# Mutations in a minibinder against a DUF2059 domain-containing protein

Target, the DUF2059 domain-containing protein from Neisseria chenwenguii: MCAAIPGAWAAPASKVSVERLFEVQGFDKLMDDTNKKMPETMMDLPAIQSKLAGVPADKQTAVRKVVTRYLTESLQSMTDKKGRKELRDLSIAATQKVYTQEEVDALTKFYESPTGRSIMAKMPQYLDAIMQPMMAMMQKNMQAFRQQKEPAMNREINRIICGKDVCPNKK

Starting binder: SSWSRIVFALPLAGFVASFSRFAAPEAFDLAEALLERVDEDDDLDDEEKEERRERIRERARELADRYLEIASQAQQGINELAS

Backbone model:
Amino acid sequence: MCAAIPGAWAAPASKVSVERLFEVQGFDKLMDDTNKKMPETMMDLPAIQSKLAGVPADKQTAVRKVVTRYLTESLQSMTDKKGRKELRDLSIAATQKVYTQEEVDALTKFYESPTGRSIMAKMPQYLDAIMQPMMAMMQKNMQAFRQQKEPAMNREINRIICGKDVCPNKK
Amino acid sequence: SSWSRIVFALPLAGFVASFSRFAAPEAFDLAEALLERVDEDDDLDDEEKEERRERIRERARELADRYLEIASQAQQGINELAS
Repeated sequence: MCAAIPGAWAAPASKVSVERLFEVQGFDKLMDDTNKKMPETMMDLPAIQSKLAGVPADKQTAVRKVVTRYLTESLQSMTDKKGRKELRDLSIAATQKVYTQEEVDALTKFYESPTGRSIMAKMPQYLDAIMQPMMAMMQKNMQAFRQQKEPAMNREINRIICGKDVCPNKK
Repeated sequence: SSWSRIVFALPLAGFVASFSRFAAPEAFDLAEALLERVDEDDDLDDEEKEERRERIRERARELADRYLEIASQAQQGINELAS
């Protein structure tokens, strides 16, 4: 018949429809399961493994356990009961800003289908497989960039604040 | 010590990256869902269908790129603080 009218297709998704999508996806469980695995995934990063290798060999297992425990507690402190509710509310609002009503409805229908259910069931495996290599690659690239640019940035900021390359005041 | 930056900065970067990487595969699932709806729309002729398909593919690329950029920016900021 006629082409879709842009305004009708661009209508923002309702909060209720996004909540339905999250239920169909099992969003909360997926995020909880991923977050449980995150500390061990981080401990396997090359930079972390290199730092751990500098610990005396007979103490490495104990140090790894302590660091893993504090990583876990740090992550949990960011997502306590109140923080989990706030994160979910932020995620819903962000979804409403990014996706139209038609897009949310299409995703919900897709994830209710057998193919969509199979994809969602495999999402934890995909996230496990990509998380550590992606973070390692980004950390390596940023480390090189920082070494190249941080001194110049600090000089430029210091010249604005105090007129000198190094500001003598701060602790 | 140097372990403090790992413990307190790295979890935030991992959390944001995980969120953004979860959303990027969803953009391609959206494209598949919308392409199916176009294929089944009897009110569109073949030229209109192909024009709509190209817009859907472009939107999926745009959404995926946006989520990857957010993850990259979050990782960059946290790495600067953690080191």

All structures and binding outcomes here are computer predictions, and none has been measured.

## The contact faces of the first helix

Following R21->L + E32->V, the binder is predicted to bind more tightly. In its first helix, R21 lies against target M134, whereas L21 reaches target L127 and M131 as well. E32 has no stable partner, but V32 rests on target F110. Both mutations put a hydrocarbon side chain in place of a charge beside nonpolar surface, which may explain the gain, though their shares cannot be separated. This variant becomes the working design.

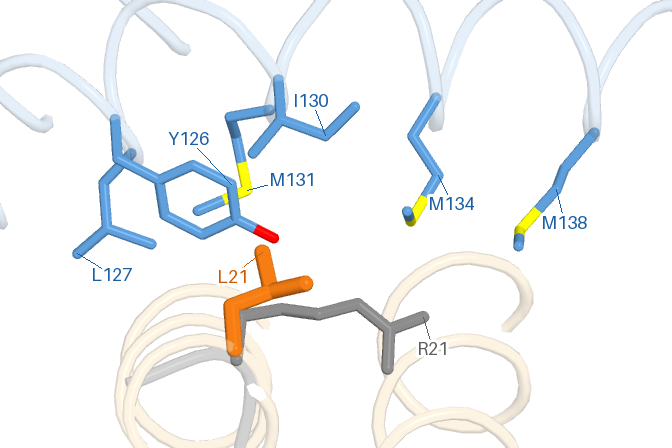
R21->L beside target L127, M131 and M134, with the old side chain in gray, the new one in orange and target residues in blue. Throughout, dashed lines are the polar contacts of just the one model drawn; a bond that most other predictions lack is treated as absent in the text.

The sequence containing L10->H + L34->I is predicted to bind far more loosely. In the working design, binder L10 sits against target M42, and binder L34 against target E102, E103 and A106. The variant cannot be placed reliably on the target, so its contacts are unknown. A polar histidine may suit the methionine poorly, and isoleucine, branched next to the backbone, may not fit where leucine does. Neither mutation is kept.

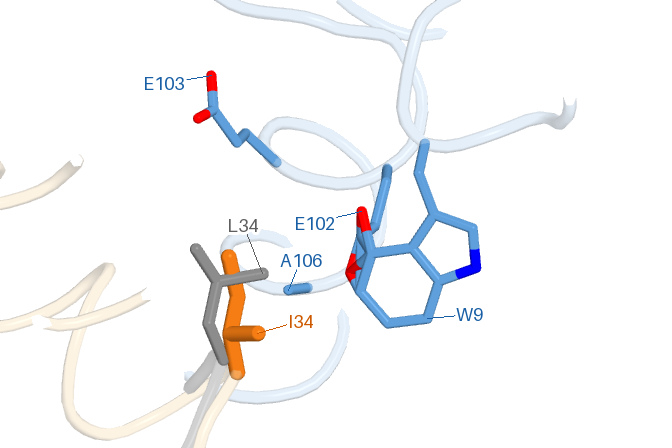
L34->I with target E102, E103 and A106.

With D29->V + A33->L in place, the model suggests weaker binding. Binder D29 touches target F110 and Y111 and hydrogen-bonds to the tyrosine, while V29 retains only F110. L33 meets the same target residues as the alanine, A106 and F110, and binder V32 loses its contact with F110. Binder E26 picks up a hydrogen bond to target Y111, apparently without making up the difference. Loss of the aspartate and crowding by the leucine are both possible causes, and the pair is dropped.

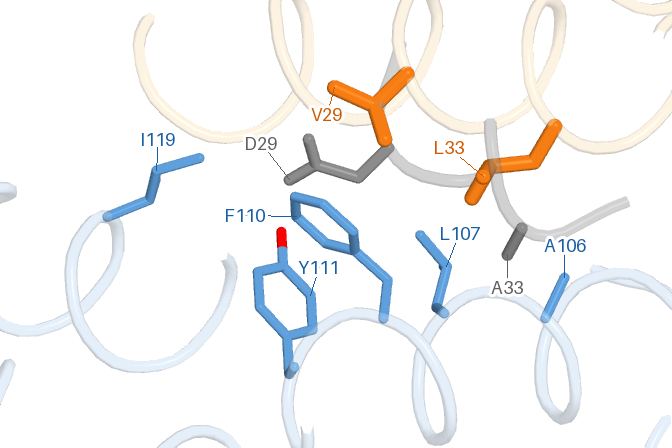
D29->V + A33->L near target A106, F110 and Y111.

The variant L10->K + L30->I is predicted to be strongly destabilizing for binding. It yields no dependable model of the complex. Lysine brings a charge to the position facing target M42, and isoleucine reshapes a binder leucine that nestles among target Y99, E103 and L107. Both polar replacements of L10 accompany a large loss, which suggests a need for a nonpolar residue there, although each comes with a second mutation. The working design is unchanged.

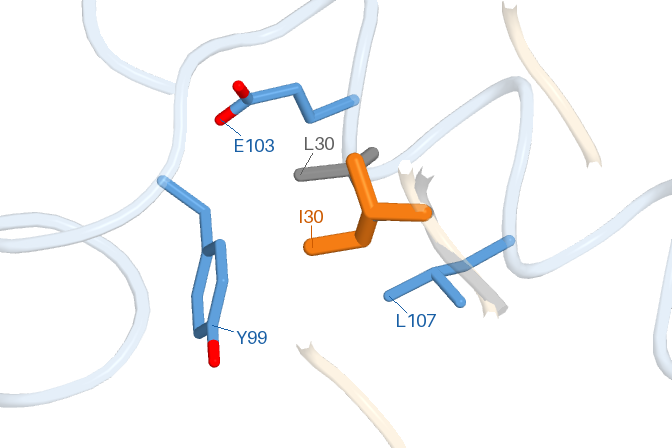
L30->I with target Y99, E103 and L107.

Following S18->G + L34->F, the binder is expected to bind far less tightly. Again, no binding arrangement emerges with confidence. Binder S18 only grazes target T34, M38, L127 and M131, so glycine removes little contact but could loosen the helix. Phenylalanine may be too bulky against target E102, E103 and A106. Together with the isoleucine variant, this hints that position 34 prefers the shape of leucine, but neither variant isolates it. Both mutations are discarded.

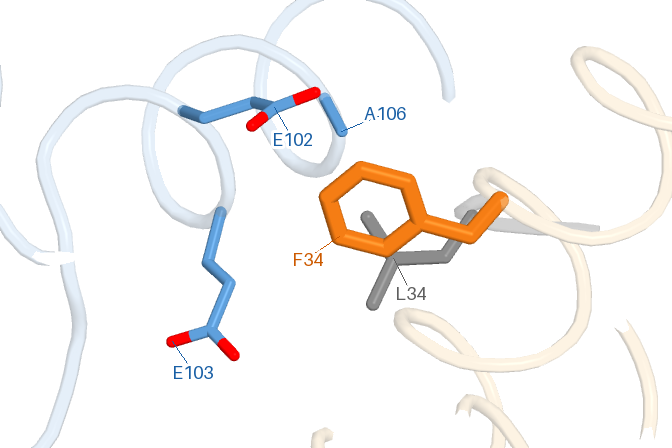
L34->F with target E102, E103 and A106.

## The chain ends and the target's methionine surfaces

The sequence containing S2->G + L12->F is predicted to bind with essentially unchanged tightness. Near the binder's N terminus, glycine gives up the hydrogen bond from S2 to target K51 and only brushes that lysine. F12 rests on target M78, just as L12 does. Unless the two effects cancel, the hydrogen bond is worth little and the larger ring adds nothing. The working design retains S2 and L12.

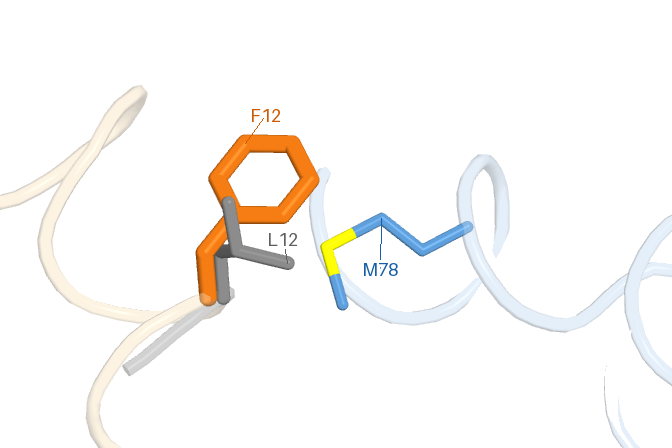
L12->F beside target M78.

With A82->V in place, the modelled binding is about the same. At the end of the binder's second helix, valine adds target A47 to the alanine's contact with target I48. Elsewhere, binder L63 gains a contact with target Y99, while binder V32 loses target F110 and binder N79 loses a hydrogen bond to the backbone of target M135. The added bulk is accommodated without an evident net benefit, and A82 stays.

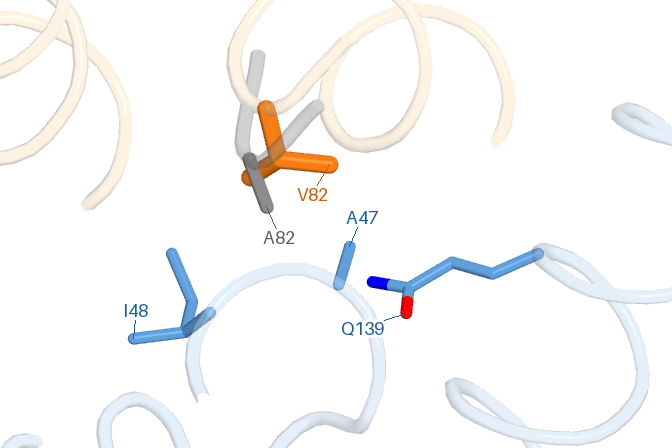
A82->V near target A47 and I48.

The variant F19->L + R52->K is predicted to be neutral for binding. Binder F19 touches target F27 and M31, whereas the smaller leucine reaches only M31, and binder F22 also loses touch with target L127. Position 52, in the second helix, has no lasting target contact as either arginine or lysine. Leucine probably preserves enough nonpolar packing at position 19, but the pair is not carried forward.

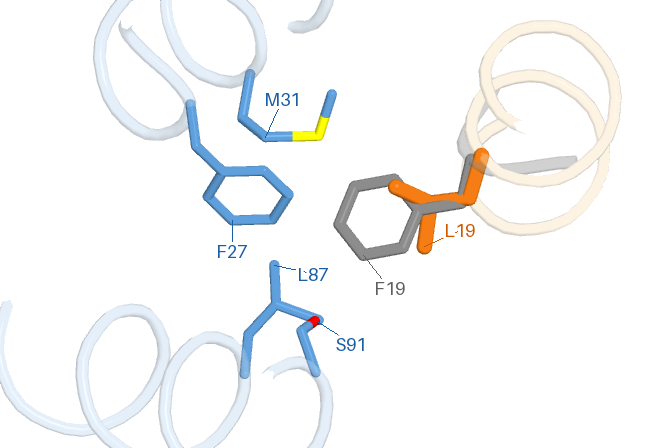
F19->L near target F27 and M31.

## The middle of the first helix

Following E26->K, the binder is predicted to bind less tightly. Binder E26 hydrogen-bonds to target Q25 and lies against target L107. Lysine keeps the hydrogen bond but leaves L107, and the contact between binder F22 and target L127 also disappears. Because this mutation stands alone, the loss can be assigned to it. The site seems to prefer the charge or shape of glutamate over simply any hydrogen-bonding side chain, and E26 is retained.

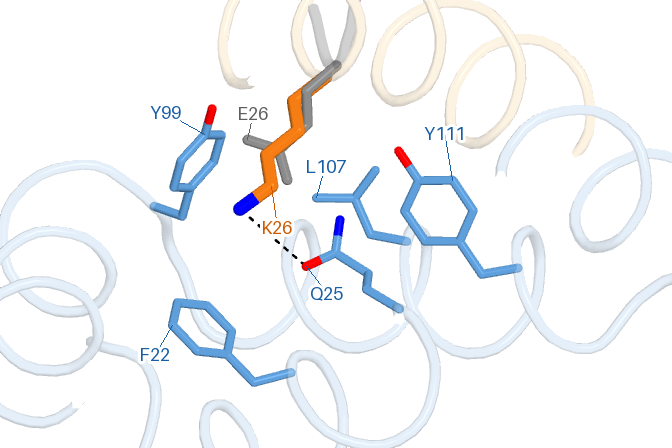
E26->K with target Q25, Y99, L107 and Y111.

The sequence containing S18->R is predicted to bind more tightly. Where serine hardly reaches the target, arginine lies along target T34, M38, L127 and M131, hydrogen-bonds to T34 and forms a salt bridge with target D128. Nearby, binder F15 gains target T34, and binder F19 trades target F27 for target L30. Arginine probably suits this gap because its long stem covers nonpolar surface while its charged tip finds polar partners. R18 joins the working design.

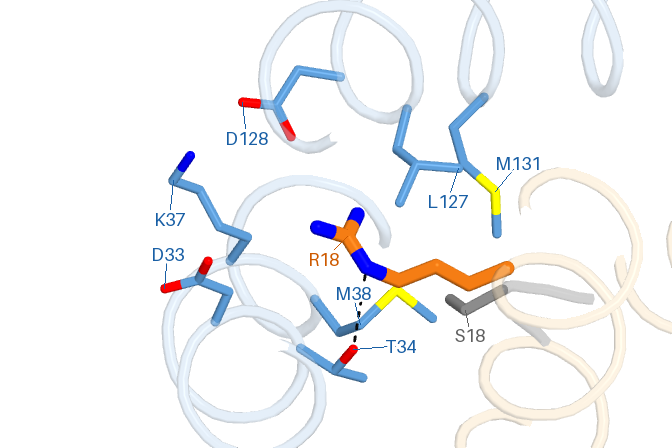
S18->R among target T34, M38, L127, D128 and M131.

With E26->Y + V32->T in place, the binder is expected to bind less well. Tyrosine keeps the hydrogen bond to target Q25 and spreads over target Q25, Y99, L107 and Y111, while T32 still touches target F110. The contacts therefore do not explain the decline. Like the lysine variant, this one removes the negative charge at position 26, but it also sets a hydroxyl beside the F110 ring, and either could be costly. Neither mutation is adopted.

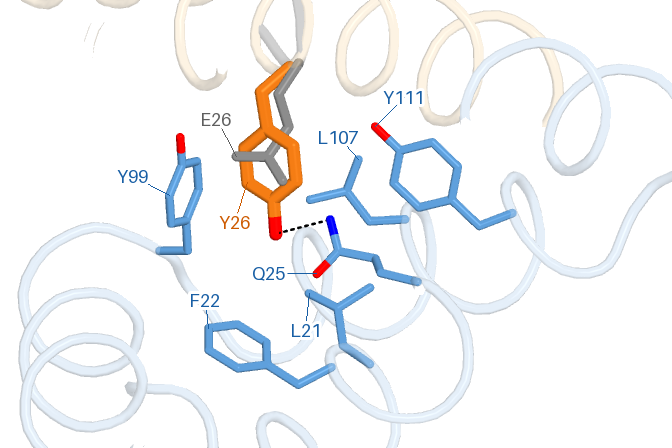
E26->Y with target Q25, Y99, L107 and Y111.

## The second helix and sites along the first

The variant P25->A + Q75->F is predicted to be strongly stabilizing for binding. In the binder's second helix, Q75 touches target M134 and M135 and hydrogen-bonds to the backbone of M135. Phenylalanine forfeits that bond but settles among target M131, M134, M135 and M138, while binder L21 loses its contact with M134. Flexible methionine side chains generally mold well around an aromatic ring.

In the first helix, P25 touches target Y126, whereas A25 touches target M123. Replacing proline also restores a backbone amide hydrogen and may steady the helix. Either mutation could account for much of the gain, and both enter the working design.

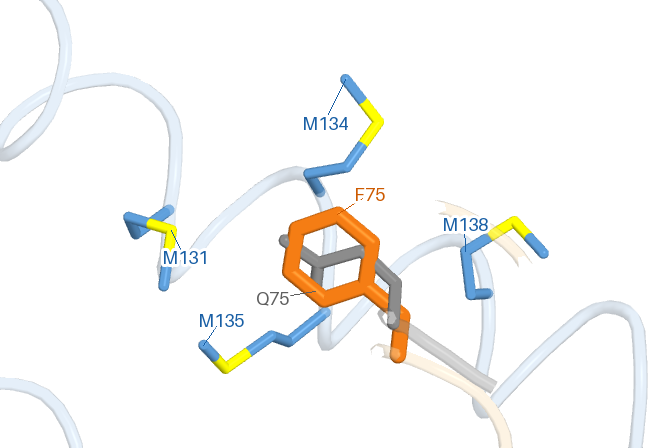
Q75->F among target M131, M134, M135 and M138.

Following N79->I, the binder is predicted to bind about as tightly as the working design. One turn beyond binder F75, isoleucine keeps the asparagine's contact with target Q139 and adds target M135. Binder R37 gains a salt bridge with target E102, while binder Y67 loses its hydrogen bond to target Y99. Further nonpolar contact beside the methionines appears to bring no net advantage, so N79 remains.

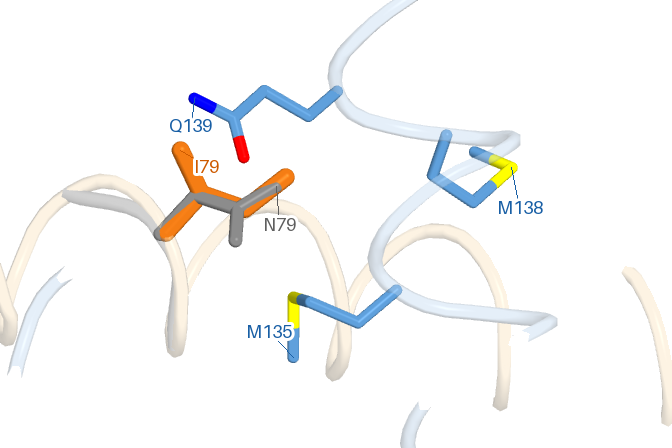
N79->I near target M135 and Q139.

The sequence containing E26->K + A33->I is predicted to bind more loosely. This time K26 stays against target L107 but loses the hydrogen bond to target Q25. I33 adds target L107 to the alanine's contacts with target A106 and F110, yet its binder neighbors V32 and L34 lose F110 and A106, respectively. The hydrogen bond from binder Y67 to target Y99 also goes. Crowding at position 33 would fit both this variant and the one with leucine, but E26->K is unfavorable by itself and may suffice as the cause. The pair is set aside.

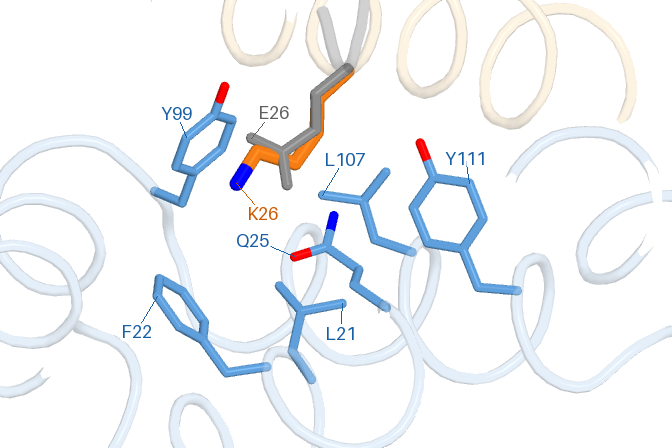
E26->K with target Q25, L107 and Y111.

With S4->I in place, the modelled binding is much the same. Neither side chain makes steady contact with the target from this spot near the binder's N terminus. The hydrogen bond between binder Y67 and target Y99 is lost without an evident penalty. A nonpolar residue presumably gains nothing without a surface to cover, and S4 is kept.

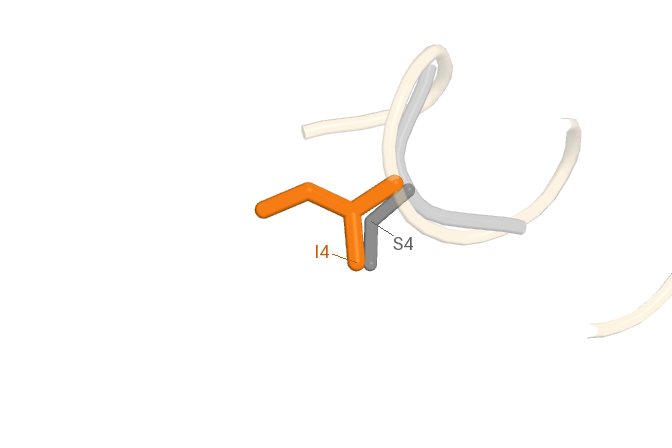
S4->I, with no target residue close enough to be drawn.

## The resulting design

The best design carries S18->R + R21->L + P25->A + E32->V + Q75->F. It is predicted to bind far better than the starting binder, through a confidently modelled interface.

Final sequence: SSWSRIVFALPLAGFVARFSLFAAAEAFDLAVALLERVDEDDDLDDEEKEERRERIRERARELADRYLEIASQAFQGINELAS

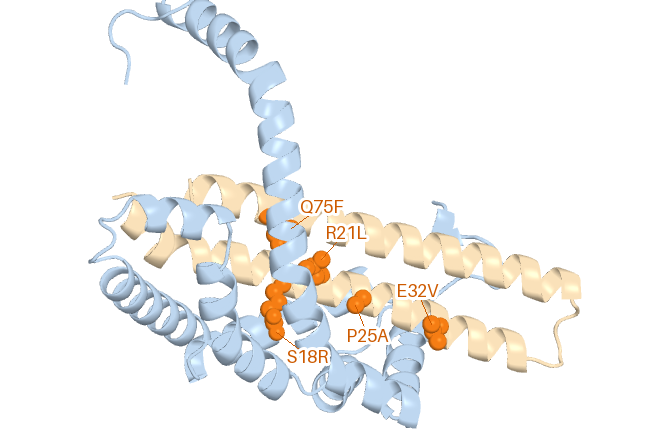
The whole final complex, with the target in pale blue, the binder in pale orange and the side chains that differ from the start as orange spheres.

## What the target wants from a binder

The predictions favor nonpolar side chains against the target's stretch from L127 to M138, with leucine at binder position 21 and phenylalanine at 75. These come with valine at 32, against target F110, and alanine in place of proline at 25; all were introduced in pairs. The clearest individual gain is arginine at 18, which combines packing with polar bonds to target T34 and D128. Binder W3, I6, V7, P11, F15 and F22 provide further nonpolar packing, and R59 pairs with target E103, but their importance is untested.

The predictions also favor keeping glutamate at binder position 26, facing target Q25. On the weaker evidence of paired mutations, they favor aspartate at 29 for target Y111, a small residue at 33, and leucines at 10, 30 and 34. Lysine at 26 is disfavored even alone, and the largest predicted losses accompany polar residues at 10, glycine at 18 and differently shaped side chains at 30 or 34. Extra nonpolar bulk at 4, 12, 79 or 82 brings no evident gain, so additional contacts alone are a poor guide to predicted binding.